# A nanobody against a LOB domain protein

The target is a LOB domain-containing protein from the fabids, and the sequence shown may be just one domain of it. The site is a mostly helical surface that includes a short loop.

Target sequence: MSSGRCAACKYLRRKCPSDCIFSPYFPSNNPQRFAYVHKIYGANNVGKILKQVPVYLRTEAANSMHFEAQCRMEDKIVIS

Starting nanobody: EVQLVESGGGLVQAGGSLRLSCVASGIISSLDLMAWYRQPPGNERDWVATIFRRLILYADSVKGRFTVSRDNAKNTLYLQMNSLEPEDTATYYCWDADYDIWGQGTLVTVSS

Predicted structure:
Amino acid sequence: MSSGRCAACKYLRRKCPSDCIFSPYFPSNNPQRFAYVHKIYGANNVGKILKQVPVYLRTEAANSMHFEAQCRMEDKIVIS
Amino acid sequence: EVQLVESGGGLVQAGGSLRLSCVASGIISSLDLMAWYRQPPGNERDWVATIFRRLILYADSVKGRFTVSRDNAKNTLYLQMNSLEPEDTATYYCWDADYDIWGQGTLVTVSS
């Protein structure tokens, strides 16, 4: 059972439930993806946004959050 | 307590435009995550769009035709609806995640 945690649950240091809202969109093989969105949005807001959209759009929503978070992190580095 | 009040609905011909407003009032500490939903006659409430800071997400059925914006000084969320179709006929609701509250809705009727 130790190999089942998604990147979000690993980052948050918690058990990954079988119905984890993050698991399909933040796989453990890309930990930076969740780190970016957590930094910009926070895990609670990421979860709320994903639950709000229909399941078939959730991958696109997660990709949009990741892209926006990357842009904000890169803007901060370049500007400062 | 926080209240949301939608306005701007009405009767419009297909191809027309409307702008809906959602005004938040009361003791407000945060309105970061908000959304528009709609309920077509005889159907369940459908998600339309979500806004959180710079992030804006749209349902496929409205993408390119509807635009969400907000005026933080007025605590107002807007939905600009262009190229309206009869299938857009519904009661439109705004929702705030921080307070988990809904407005009473505003009716939009699009005639062919």
């Amino acid at each position: 059972m130790s190999s089942g945690r998604c990147a979000a649950c690993k980052y948050l240091r918690r058990k990954c439930p079988s119905d984890c809202i993050f698991s399909p969109y933040f796989p453990s093989n890309n930990p930076q993806r969740f780190a970016y969105v957590h930094k910009i949005y926070g895990a609670n807001n990421v979860g709320k946004i994903l639950k709000q959209v229909p399941v078939y759009l959730r991958t696109e929503a997660a990709n949009s959050m990741h892209f926006e978070a990357q842009c904000r992190m890169e803007d901060k580095i370049v500007i400062s | 307590e926080v209240q949301l009040v939608e306005s701007g609905g009405g009767l419009v011909q297909a191809g027309g435009s409307l702008r809906l407003s959602c005004v938040a009032s009361g003791i407000i500490s945060s309105l970061d995550l908000m959304a528009w939903y709609r309920q077509p006659p005889g159907n369940e409430r459908d998600w339309v769009a979500t806004i959180f800071r710079r992030l804006i997400l749209y349902a496929d059925s409205v993408k390119g035709r509807f635009t969400v914006s907000r005026d933080n000084a007025k605590n107002t969320l807007y939905l600009q609806m262009n190229s309206l179709e009869p299938e857009d006929t519904a009661t439109y609701y705004c929702w705030d995640a921080d307070y988990d509250i809904w407005g009473q809705g505003t009716l939009v009727t699009v005639s062919s």

All structures here are computed models of the complex, and all outcomes are predictions drawn from them rather than measurements. Numbering runs sequentially along each chain, not by an antibody scheme. Each trial makes substitutions in the binder and is compared with the baseline, the best design so far.

## The CDR1 and CDR2 surfaces

How does Arg54Asp, a charge reversal in CDR2, fare? Predicted affinity is about the same, so the baseline stays. Arginine lies against target Glu68 and the like-charged Arg72, whereas aspartate forms a salt bridge with that Arg72. The better charge pairing may only offset the lost packing.

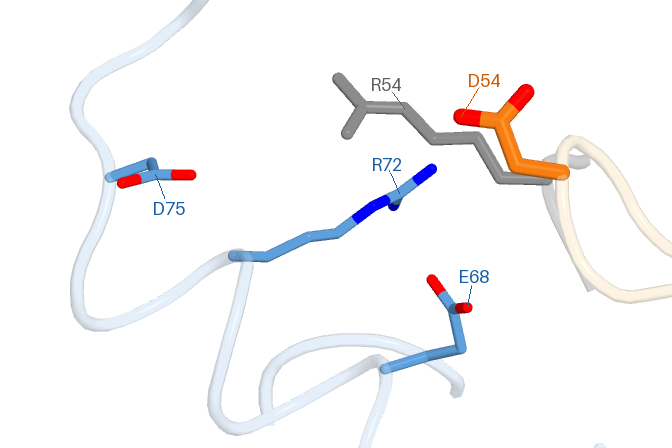
Arg54Asp near target Glu68, Arg72 and Asp75, with the old side chain gray, the new one orange and target residues blue. The close-ups each come from a single predicted structure, whose polar contacts are dashed; only those that persist from model to model count as bonds in the text.

What does Leu33Trp do in CDR1? The calculation disfavors it. Leucine rests against target Lys48 and Ile49, while the variant yields no reliable pose. The indole may be too bulky for this spot.

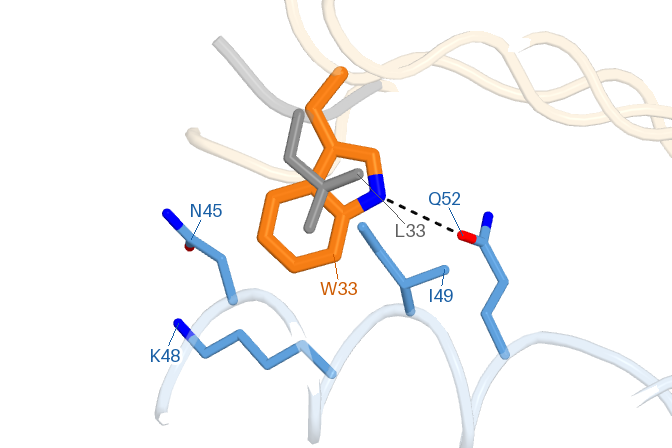
Leu33Trp with target Asn45, Lys48, Ile49 and Gln52.

What about Thr50His/Phe52Leu in CDR2? Predicted affinity is far lower. In the baseline, binder Thr50 hydrogen-bonds to target Gln52, and binder Phe52 meets target Tyr41, Asn45 and Ile49. The variant cannot be placed with confidence, and this trial does not separate the two substitutions.

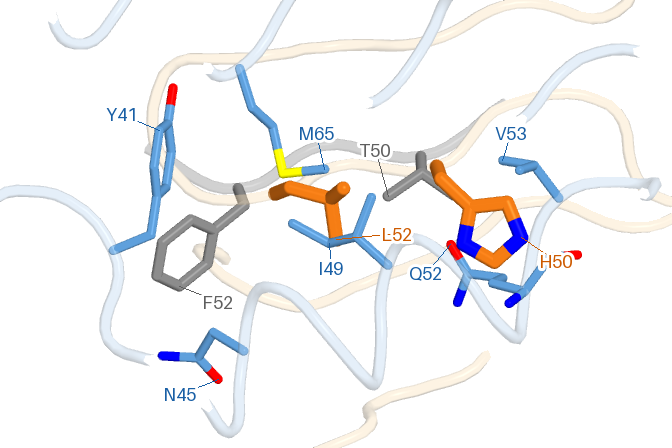
Thr50His/Phe52Leu laid onto the earlier pose, near target Tyr41, Asn45, Ile49 and Gln52.

How does Ala35Arg in CDR1 compare? It is strongly disfavored by the calculation. Alanine only grazes target Gln52, and no dependable pose emerges with arginine. There may be too little room for a long, charged side chain.

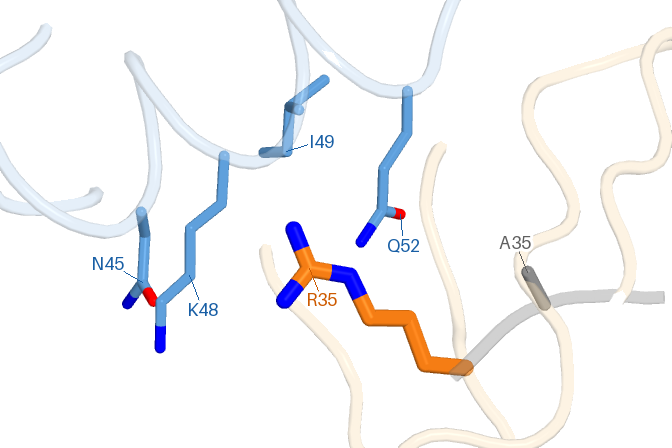
Ala35Arg with target Asn45, Lys48, Ile49 and Gln52.

## CDR2 along the target's loop and helices

What follows from Ala59Leu in CDR2? Predicted affinity is higher, and this becomes the baseline. Alanine brushes only target Leu57, while leucine also lightly reaches target Pro54 and Tyr56. Binder Asp60 takes over from Trp47 against target Leu57, and binder Leu33 gains target Asn45. Wider nonpolar coverage may help, though the direct contacts are faint.

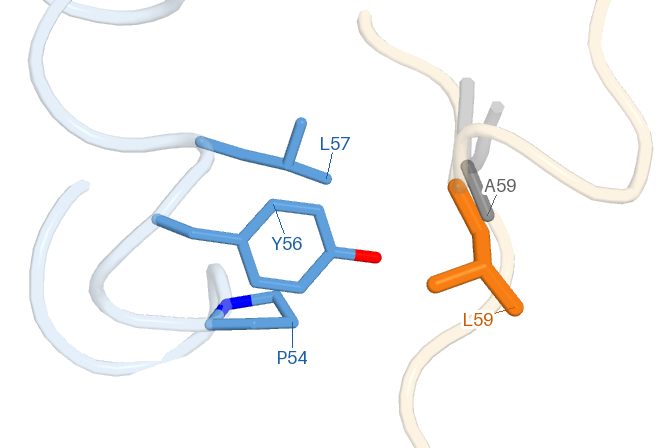
Ala59Leu with target Pro54, Tyr56 and Leu57.

How does Leu55His, midway along CDR2, fare? The calculation disfavors it. Leucine sits against target Tyr41, Ser64 and Met65, of which histidine keeps only Ser64. The salt bridge from binder Lys63 to target Glu60 also disappears. A polar ring probably suits this largely nonpolar patch less well.

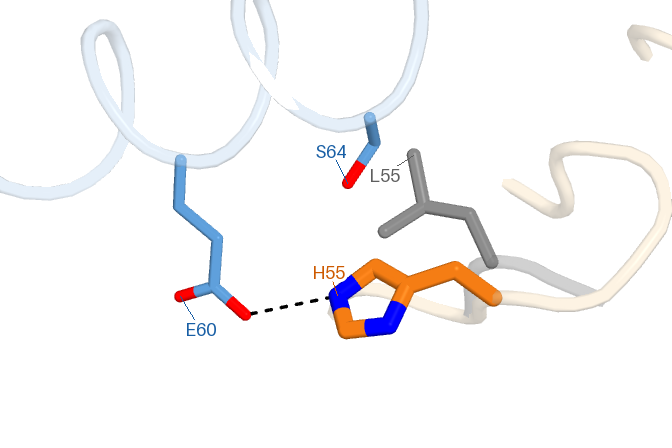
Leu55His with target Glu60 and Ser64, the old binder laid onto the new pose.

What does enlarging the ring with Phe52Trp do? Predicted affinity falls sharply. Phenylalanine contacts target Tyr41 in this baseline, and tryptophan adds target Ile40 and Glu68. However, binder Arg53 loses its hydrogen bond to the target's Ile40 backbone, and binder Leu33 leaves target Lys48. The extra bulk seems to displace its neighbors.

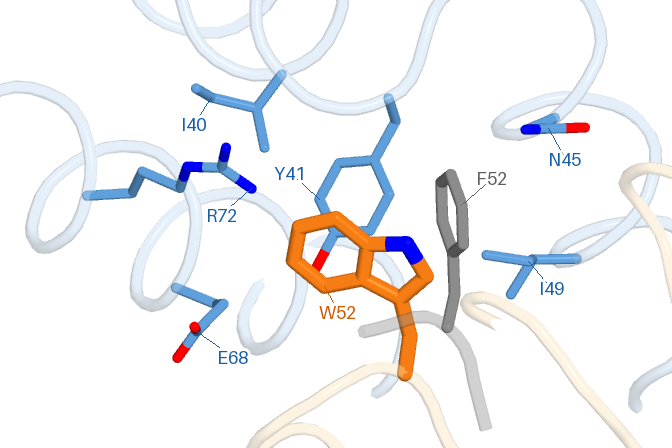
Phe52Trp among target Ile40, Tyr41, Asn45 and Glu68.

What comes of Leu55Tyr? It is strongly disfavored by the calculation. Tyrosine keeps target Met65 and hydrogen-bonds to the target's Ala61 backbone, but gives up leucine's packing with target Tyr41 and Ser64. The new bond apparently cannot make up for a poorer fit.

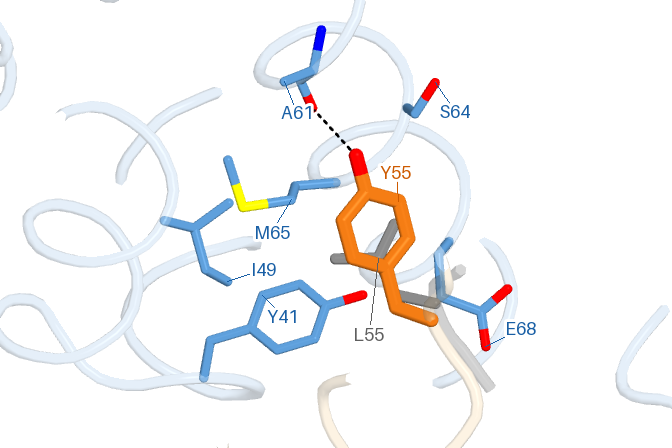
Leu55Tyr with target Tyr41, Ala61, Ser64 and Met65.

And Leu57Tyr, two residues along? Predicted affinity is much lower. Leucine rests on target Ala61. Tyrosine preserves that contact and adds hydrogen bonds to that residue's backbone and to target Ser64, so the contacts do not explain the loss.

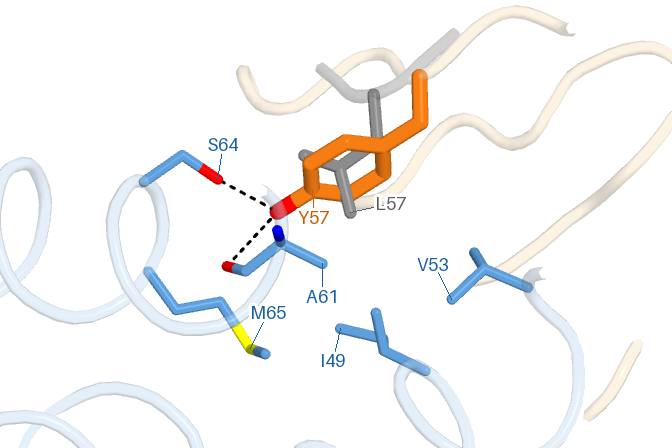
Leu57Tyr with target Val53, Ala61, Ser64 and Met65.

How does the CDR2 pair Ile56Arg/Leu59Phe compare? The calculation favors it, and both substitutions enter the baseline. Binder position 56 has no steady target contact before or after. Phenylalanine settles against target Pro54 and Leu57, which leucine merely skims, and binder Asp60 gains packing and a hydrogen bond with target Tyr56. The ring is a plausible cause, but neither substitution is tested alone.

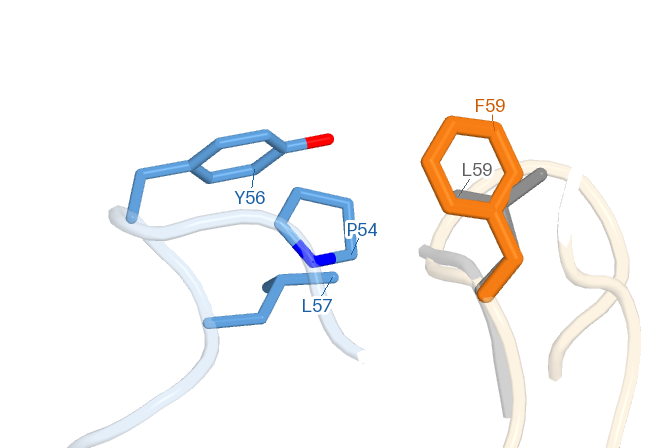
Leu59Phe with target Pro54, Tyr56 and Leu57.

## The patch around target Tyr41

What happens with Leu33Thr/Phe52Leu, spanning CDR1 and CDR2? Predicted affinity is far lower. Threonine hydrogen-bonds to target Asn45 but forfeits leucine's packing with target Asn45, Lys48 and Ile49. Binder Leu52 keeps phenylalanine's contacts with target Tyr41 and Asn45 and adds Ile49. Hydrogen bonds from binder Tyr37 to target Gln52 and from binder Asp60 to target Tyr56 vanish. Lost nonpolar contact at position 33 may contribute.

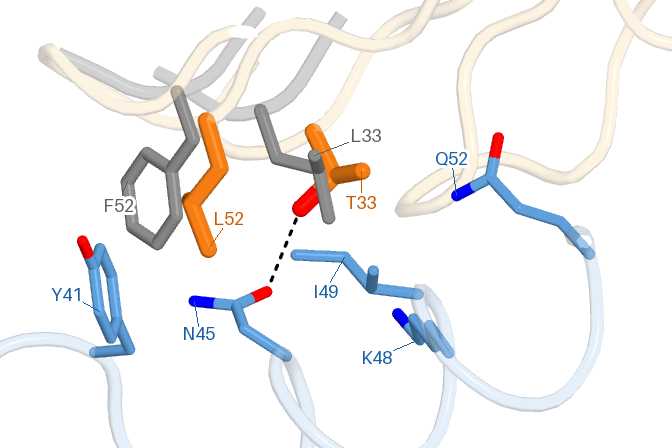
Leu33Thr/Phe52Leu with target Tyr41, Asn45, Lys48 and Ile49.

How does Phe52Met/Leu55Phe fare? The calculation heavily disfavors it. The pose shifts, taking binder position 52 from target Tyr41 and Asn45 to Ser64 and Met65, while binder Phe55 meets target Ser64, Phe67 and Glu68. Binder Thr50 and Arg53 lose their hydrogen bonds to target Gln52 and Ile40, and new backbone bonds to target Glu68 appear not to compensate.

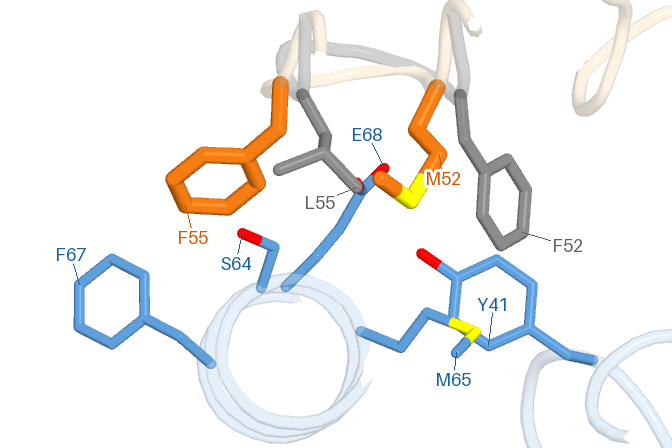
Phe52Met/Leu55Phe near target Ser64, Met65, Phe67 and Glu68, the old binder laid onto the new pose.

What does removing the ring with Phe52Ala do? Predicted affinity is essentially unchanged, and the baseline stands. Alanine still touches target Tyr41 but no longer Asn45. This suggests that the ring brings little net benefit.

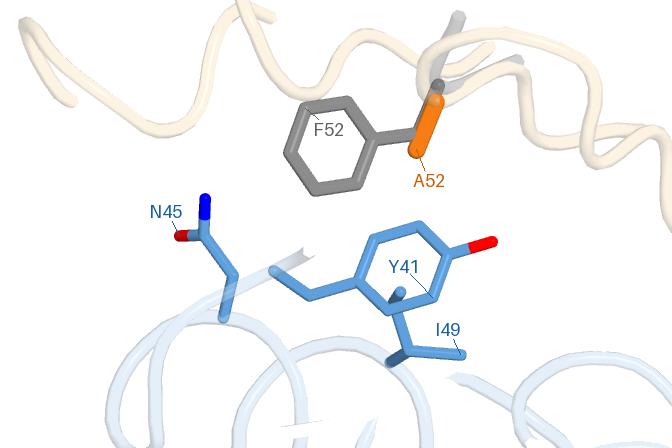
Phe52Ala with target Tyr41, Asn45 and Ile49.

How does Leu55Tyr do on the current baseline? It is again strongly disfavored by the calculation. This time tyrosine retains target Tyr41, Ser64 and Met65, adds Glu68, and hydrogen-bonds to target Ser64 and the Ala61 backbone. The contacts do not account for the result, though crowding or the cost of burying a hydroxyl might.

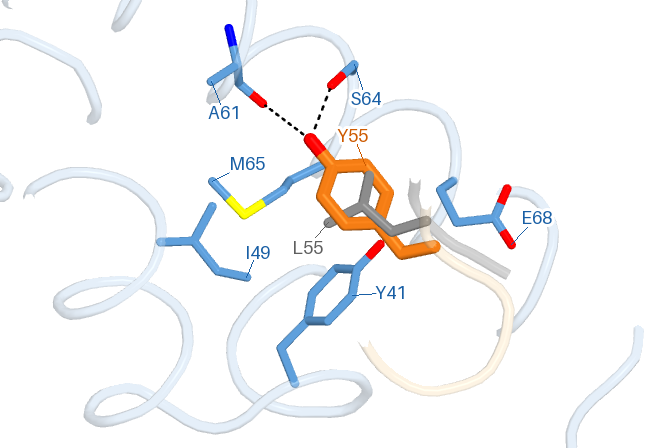
Leu55Tyr among target Tyr41, Ala61, Ser64, Met65 and Glu68.

What about Leu55Phe, the same ring without the hydroxyl? Predicted affinity is lower than the baseline's. Phenylalanine keeps leucine's partners and adds target Ile49. The loss is smaller than with tyrosine, hinting that both ring and hydroxyl carry a cost.

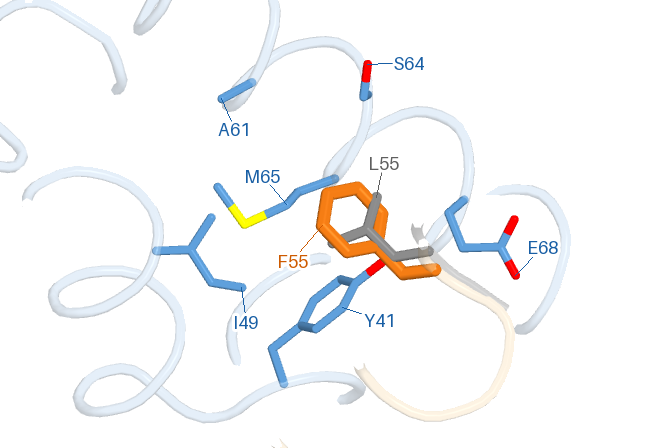
Leu55Phe with target Tyr41, Ile49, Ser64 and Met65.

What results from the adjacent substitutions Phe52Ile/Arg53Gly? Predicted affinity drops steeply. Glycine lacks arginine's hydrogen bond to the target's Ile40 backbone, and the binder slides, moving position 52 from target Tyr41 and Asn45 to Ala61, Ser64 and Met65. Binder Asp32 gains a salt bridge to target Arg72, but binder Leu33 and Leu55 lose packing. Arg53 may help hold the binder in place, although its role is not isolated.

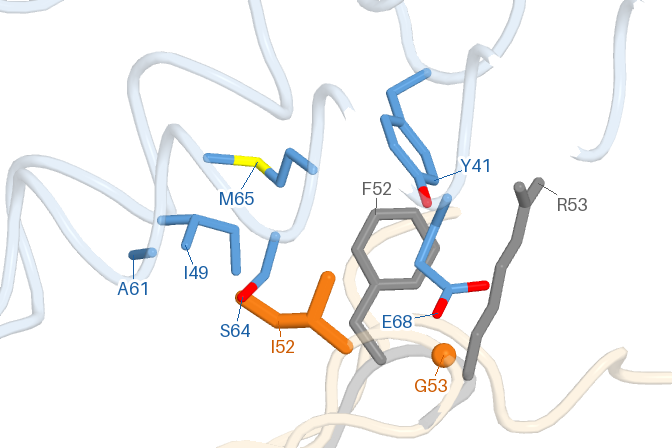
Phe52Ile/Arg53Gly near target Ala61, Ser64, Met65 and Glu68, the old binder laid onto the new pose.

How does the isomer swap Leu55Ile fare? The calculation disfavors it by a wide margin. Isoleucine keeps target Tyr41 and Met65 but trades Ser64 for Glu68, and binder Asp60 loses its hydrogen bond to target Tyr56. Since size and hydrophobicity hardly change, the position of the branch probably matters.

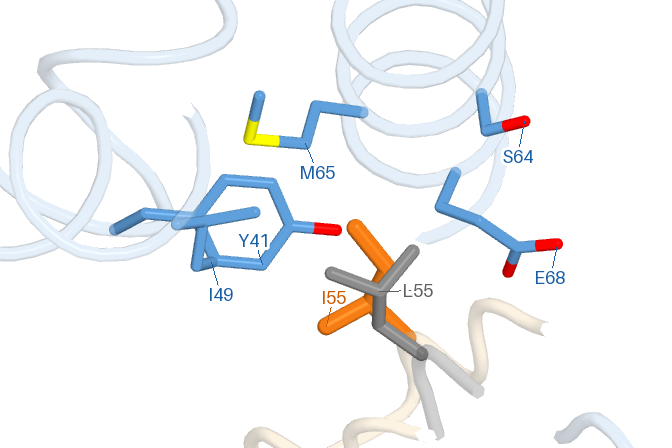
Leu55Ile with target Tyr41, Ser64, Met65 and Glu68.

What does Phe52Leu do alone? Predicted affinity is higher, and the substitution is kept. Leucine meets target Tyr41 and Asn45 just as phenylalanine does, so the contacts leave the gain unexplained, though a smaller side chain may fit more easily. The earlier losses in pairs containing Phe52Leu now point toward Thr50His and Leu33Thr, at least in those combinations.

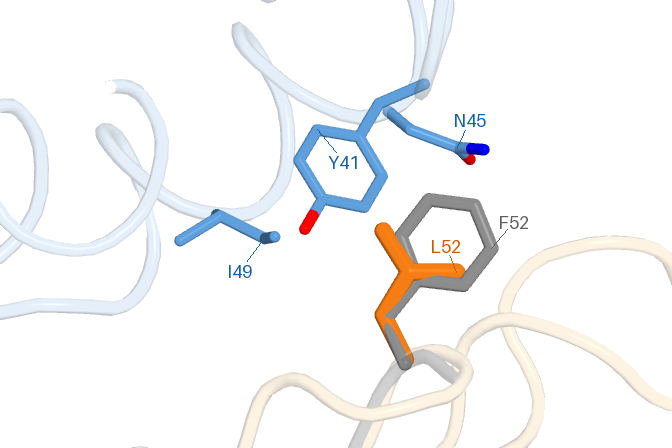
Phe52Leu with target Tyr41, Asn45 and Ile49.

## The whole interface

The best design carries Phe52Leu/Ile56Arg/Ala59Phe. Its predicted affinity is far higher than the starting nanobody's, and its interface is modeled with confidence.

Final sequence: EVQLVESGGGLVQAGGSLRLSCVASGIISSLDLMAWYRQPPGNERDWVATILRRLRLYFDSVKGRFTVSRDNAKNTLYLQMNSLEPEDTATYYCWDADYDIWGQGTLVTVSS

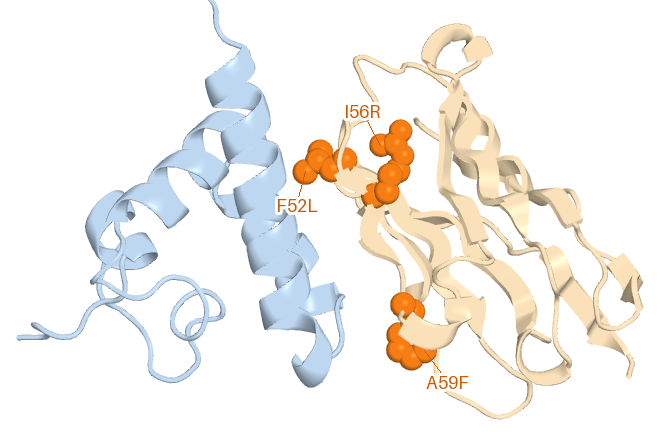
The final complex, with the target pale blue, the binder pale orange and side chains that differ from the start as orange spheres.

The predictions favor medium-sized nonpolar side chains against this target's helices: binder Leu33 on target Asn45, Lys48 and Ile49; binder Leu52 on target Tyr41 and Asn45; binder Leu55 on target Ser64 and Met65; and binder Leu57 on target Ala61. Position 55 prefers leucine to every replacement tried, whereas position 52 tolerates alanine. At binder position 59, beside target Pro54 and Leu57, a hydrophobic side chain larger than alanine is favored.

Polar contacts surround this packing in the favored model. Binder Tyr37, Trp47 and Thr50 hydrogen-bond to target Gln52, binder Arg53 to the target's Ile40 backbone, and binder Asp60 to target Tyr56, while binder Lys63 pairs with target Glu60.

The predictions argue against tryptophan at binder positions 33 and 52, arginine at 35, rings or isoleucine at 55, and tyrosine at 57. They also disfavor the paired substitutions that shift the pose, even when those bring new hydrogen bonds or a salt bridge.